Substitutions in a minibinder for a Parablautia intestinalis C-methyltransferase domain-containing protein

Target sequence: MTIIGLILFYNKEKTFYKKSIERKSLRMEKFWSYFSVLDRWLKLKENNQKLDKCLKDLGYERVAVYGLGKLGEHLIAELENSQVKVICGIDQNINKGLGDIVTFCVGDKLPDIDVVIVTPVHDFYEIRDKLKAYVKCDIISLDEIVLRSELMKGLK

Starting binder: DDEIEELKEEYLKEMENMNSDEAVDFLMEKLREFEEANRDNFILRFMAIVVILRLGKEYKKEQKKKEEKQ

Backbone model:
């Protein structure tokens, strides 16, 4: 296991290298998280498994999408014309609007929704903790929906 | 690692009489508990997903064996 090697390396840290390694590690975690989710999601789509089935099974029909980057764009497109309706987006960048989706900032009052789906999967726990102050509904990760869909496929 | 194998056997035994929906809920709950406890360790969280998916496959194998005997 490489964890012991990483710990020994960091125990010899210099201020510059420590900050550089931390930034690279965070970018690598984001990249691998997005790659992993996309790879697993693509495999589901290759088997005609869509995420709307999982969302309906959980009782979610009216959803908000947090994060309107590439993962959010793909999620909205996949749910189009399904029984799961994307009611709004949530993002900090107003230039990220996607088509006809009404977009809110964190802290705005949202329409009635069943769940917020968080697409920046690498940062889910921090985002969820912040959103809890402003929303009453469930908050879940896109990664959880993909994983749950994979388990449902594998167990059937 | 022997500790991981013992935990996997324990979970499979707990899921033995669950239907597929209950087993999915069980596995997702265990994963979330592990991720919450290990927020700062990306490698462990990534490995946990692999273990959960493997447990799902093993559960399916065990249910298939029970089906064939009945």

Every structure and every effect on binding described here comes from computation, not from experiment.

1. Binder M28, in helix 2, lies against target E144, L147, R148 and L151. Does M28Y raise binding over the starting design? Prediction: It doesn't; it lowers it. The tyrosine hydrogen-bonds to target E144 but loses L151, and binder R32 loses its salt bridge to E144. The rigid ring probably fits this site less well than flexible methionine.

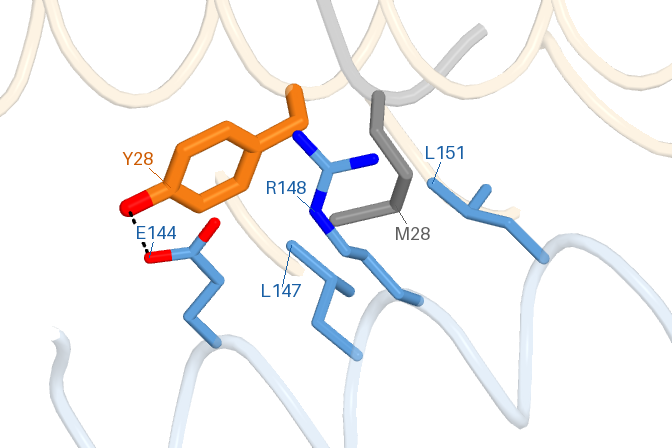
M28Y with target E144, L147, R148 and L151, showing the old side chain in gray, the new one in orange and target residues in blue. These views use one predicted model apiece and draw its polar contacts as dashes; some don't hold up in repeat predictions, and the text doesn't count them.

2. Binder D21, in helix 2, has no stable target contact. Would the D21R mutant bind more weakly or more strongly? Prediction: More strongly, most likely, and it becomes the working design. The arginine reaches target D57, and nearby hydrophobic contacts rearrange. Removing a negative charge near that acidic residue may be what helps.

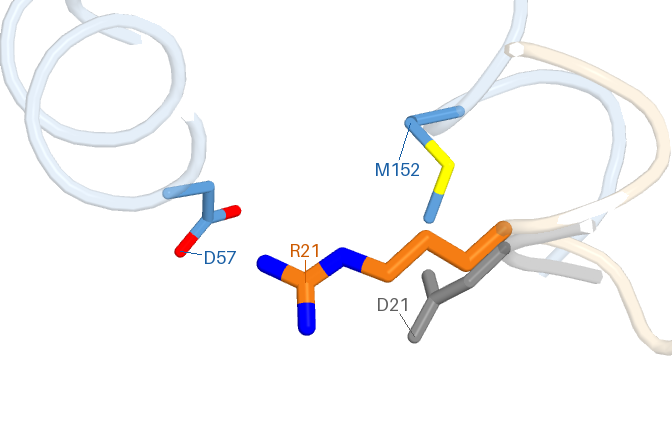
D21R with target D57 and M152.

3. Binder D25, in helix 2, forms a salt bridge with target R148. Should D25E be avoided? Prediction: Yes, binding drops. Glutamate keeps the bridge, but binder V24 loses contact with target R148, suggesting that the longer acid disturbs the packing around it.

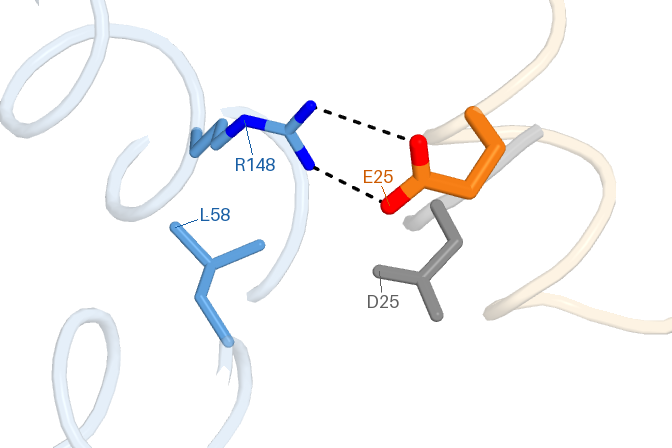
D25E with target L58 and R148.

4. Binder M28 contacts target E144, L147, R148 and L151, while binder R39, in a loop, rests on target Y125 and pairs with D129. Does M28I/R39M bind more tightly than the working design? Prediction: No; binding is much weaker. Isoleucine keeps the same partners, but the new methionine retains only Y125. The lost salt bridge is a plausible cause, although this mutant cannot separate the two substitutions.

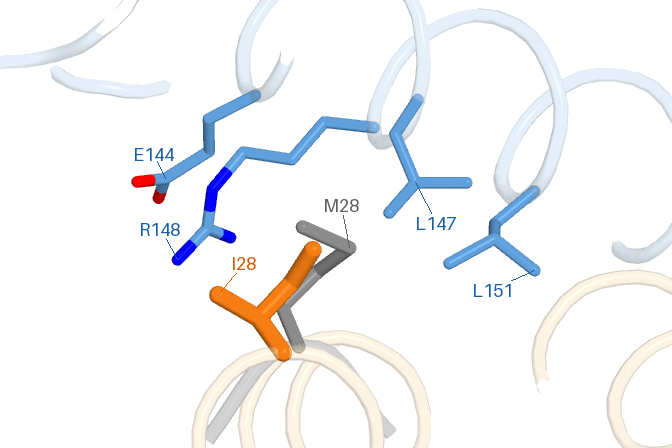
M28I with target E144, L147, R148 and L151.

5. Binder I52, in helix 3, only grazes target L151. Does binding go down after I52A? Prediction: Yes, it goes down. Alanine grazes the same leucine, so the contacts do not explain the loss.

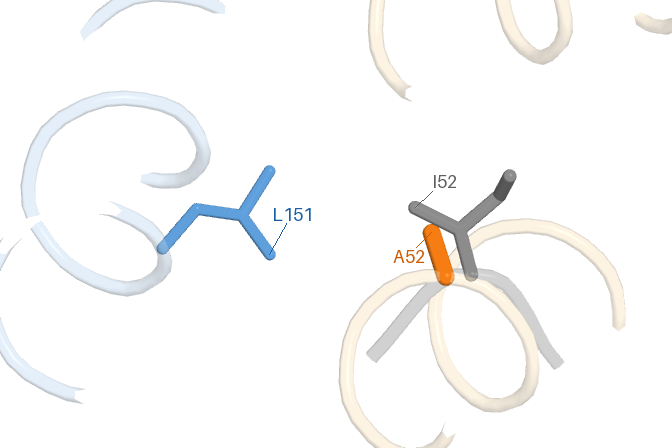
I52A with target L151.

6. Binder E35, in helix 2, touches and hydrogen-bonds to target Y125, close to the target's acidic D143. Is the E35D mutant a weaker or stronger partner? Prediction: Weaker, it appears. Aspartate still touches Y125, but the hydrogen bond disappears and the binder shifts. The shorter acid may keep the cost of a charge at the interface without a bond to offset it.

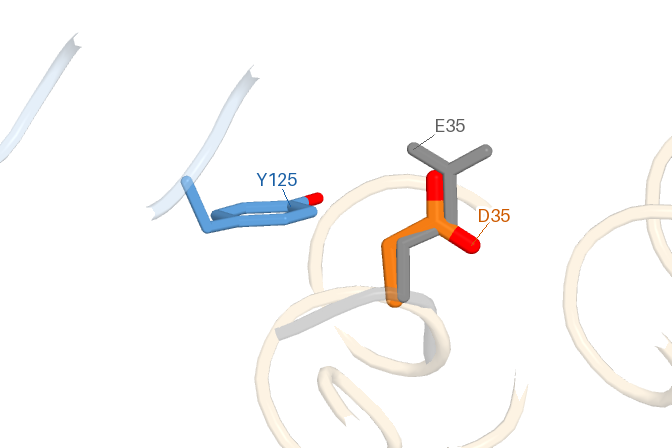
E35D with target Y125, the old binder superimposed on the new pose.

7. The working design still has E35 bonded to target Y125 and near D143. Does E35M raise binding? Prediction: It does, and the substitution is carried forward. Methionine hardly contacts Y125, while binder S20 gains a hydrogen bond to the backbone of target L155. Shedding the negative charge probably outweighs losing the bond to the tyrosine.

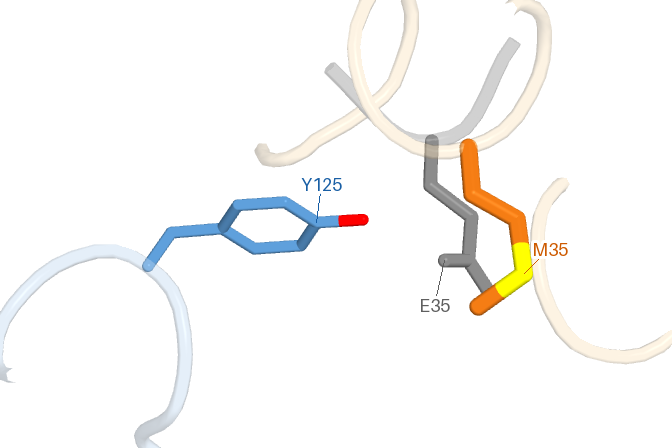
E35M with target Y125.

8. Binder R39 lies against target Y125, near R128, and forms a salt bridge with D129. Would R39N bind more weakly or more strongly than the working design? Prediction: Much more weakly, most likely. Asparagine keeps the Y125 contact but loses the bridge, and binder E36 comes away from Y125. As in mutant 4, the site seems to need a long, positive side chain.

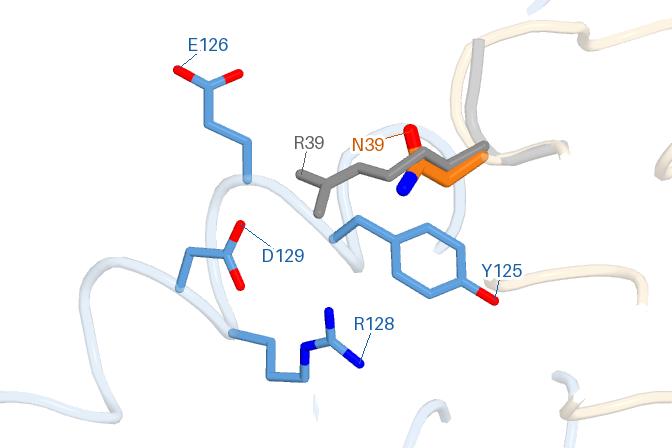
R39N with target Y125, E126, R128 and D129.

9. Binder L53, in helix 3, sits against target E150 and L151. Should L53V be avoided? Prediction: Not necessarily; it is neutral, and the working design keeps leucine. Valine only brushes target R40, L147, E150 and L151, so close packing here appears dispensable.

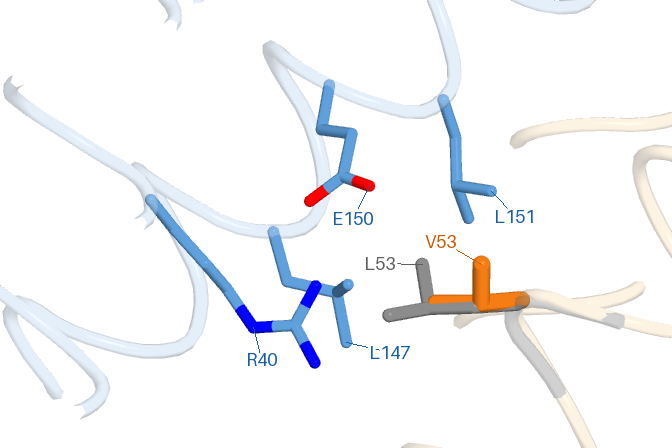
L53V with target R40, L147, E150 and L151.

10. Binder I49, in helix 3, contacts target L147. Does the I49Q mutant bind more tightly? Prediction: No, binding is essentially unchanged, and the substitution is not kept. Glutamine holds on to L147 and hydrogen-bonds to target R40 and D143 as the binder shifts. The new bonds may only repay the cost of taking a polar group out of water.

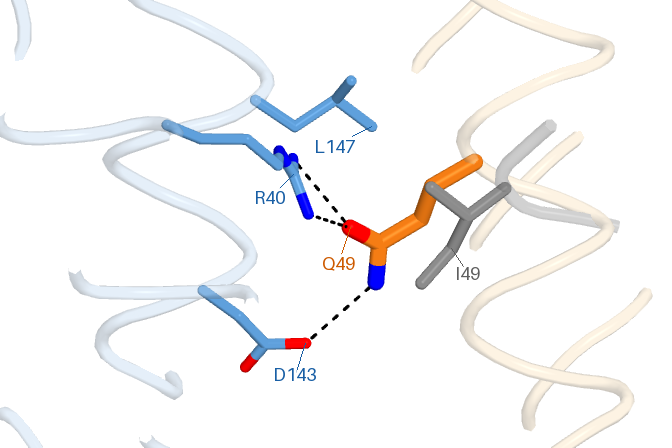
I49Q with target R40, D143 and L147.

11. Binder R32, in helix 2, forms a salt bridge with target E144. Does binding go down after R32Y? Prediction: Yes, it falls sharply. Tyrosine lies against E144 but offers no positive charge, which suggests that contact alone cannot replace the ion pair.

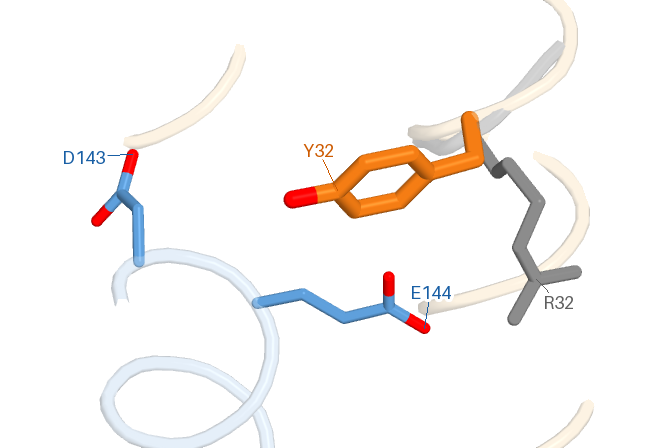
R32Y with target D143 and E144, the old binder superimposed on the new pose.

12. Binder R39 touches target Y125 and pairs with D129, while binder Y59, in helix 3, rests on target L155. Is R39E/Y59D a weaker or stronger partner? Prediction: Far weaker, it appears. The complex cannot be modelled reliably, so the new contacts are unknown. Glutamate could repel D129, and aspartate is a poor match for leucine, but neither substitution can be singled out.

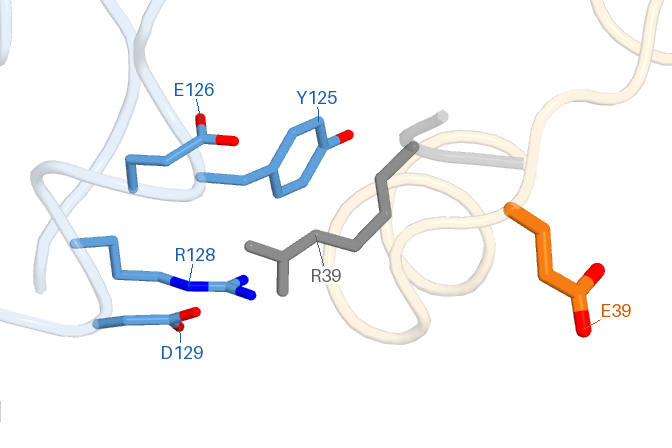
R39E with target Y125, E126, R128 and D129, the mutant superimposed on the earlier design's pose.

13. Binder R21 now hydrogen-bonds to the backbone of target D57 and sits near the like-charged target R148. Does R21N raise binding? Prediction: It doesn't; binding is flat, and arginine stays. Asparagine makes no lasting contact, so the gain in mutant 2 probably owes more to removing aspartate than to adding arginine.

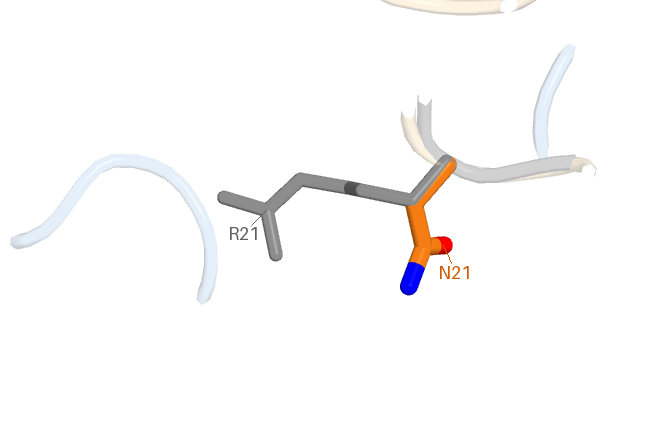
R21N, the old binder superimposed on the new pose, with no target residue near enough to draw.

14. Binder L31, in helix 2, only skims target L147, while binder I49 packs against it. Would L31W/I49T bind more weakly or more strongly? Prediction: More strongly, most likely, and both substitutions join the working design. Tryptophan spreads across target D143, E144 and L147, while threonine lightly touches target R40, D143 and L147. The broad ring may cover more surface as its smaller neighbour makes room, but neither change is tested alone.

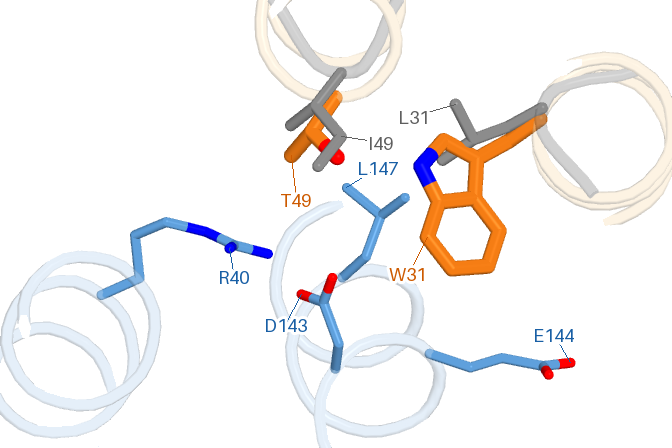
L31W/I49T with target R40, D143, E144 and L147.

15. Binder V24, in helix 2, nestles among target R148, L151, M152 and L155. Should V24L be avoided? Prediction: Not necessarily; it is neutral, and valine stays. Leucine loses L155 and binder D25 loses its bridge to target R148, while binder S20 regains its hydrogen bond to the target backbone. These changes may roughly cancel.

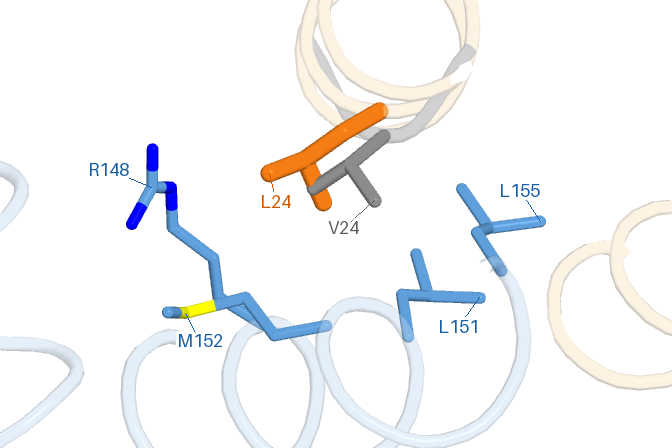
V24L with target R148, L151, M152 and L155.

16. Binder S20, in helix 2, touches target L155. Does S20E bind more tightly than the working design? Prediction: No, binding is about the same, and serine is retained. Glutamate adds a contact with target K156 but no salt bridge, perhaps because this end of the target is too exposed to hold one.

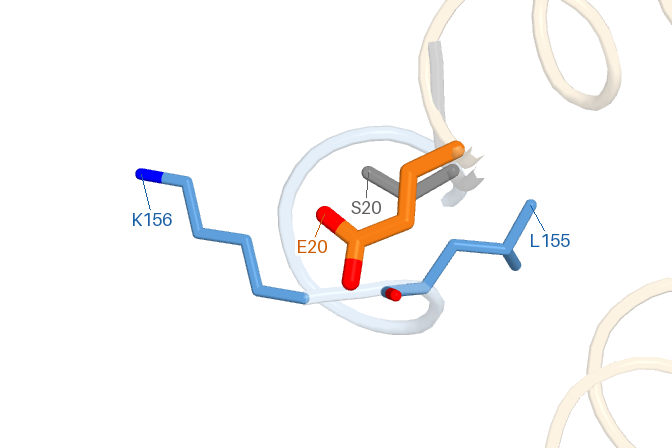
S20E with target L155 and K156.

17. Binder F42, in helix 3, leans on target E29 and W32. Does binding go down after F42G? Prediction: No, it stays level, and the working design is unchanged. The ring's contacts vanish, and the glycine backbone hydrogen-bonds to E29. Either that bond compensates or the ring contributes little.

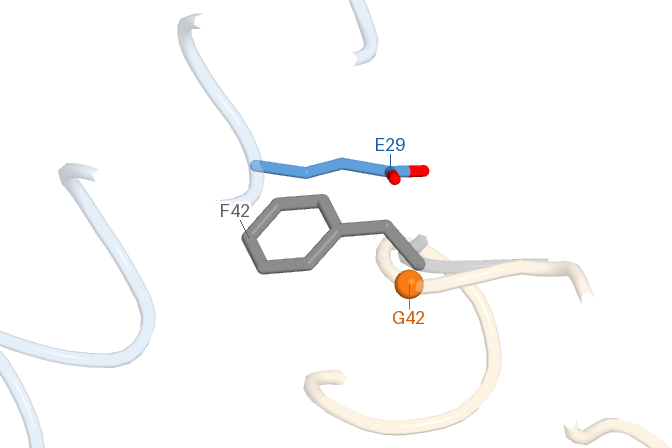
F42G with target E29, the old binder superimposed on the new pose.

The best design overall carries D21R/L31W/E35M/I49T. Its interface is modelled with confidence, and it is predicted to bind far better than the starting binder.

Final binder: DDEIEELKEEYLKEMENMNSREAVDFLMEKWREFMEANRDNFILRFMATVVILRLGKEYKKEQKKKEEKQ

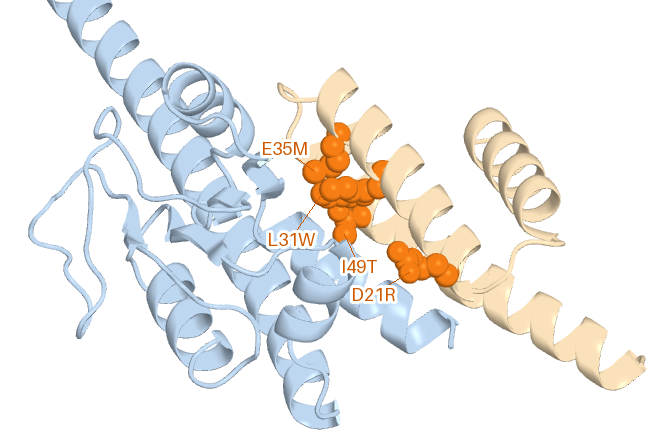
The final complex, with the target in pale blue, the binder in pale orange and side chains that differ from the start as orange spheres.

Against this target, the predictions favor two positive anchors: binder R32 paired with target E144, and binder R39 paired with target D129. Every mutant that replaces either shows a large predicted loss. They also favor hydrophobic cover for the target helix around L147 and L151, with flexible methionine at binder position 28, isoleucine over alanine at 52, and tryptophan at 31 together with threonine at 49. Opposite target R148, the short acid of binder D25 fares better than glutamate.

The predictions argue against an aspartate at binder position 21, either acid at 35, where methionine does better, and a tyrosine at 28. Binder positions 20, 24, 42 and 53 tolerate the substitutions tried, and extra hydrogen bonds do not by themselves ensure better predicted binding.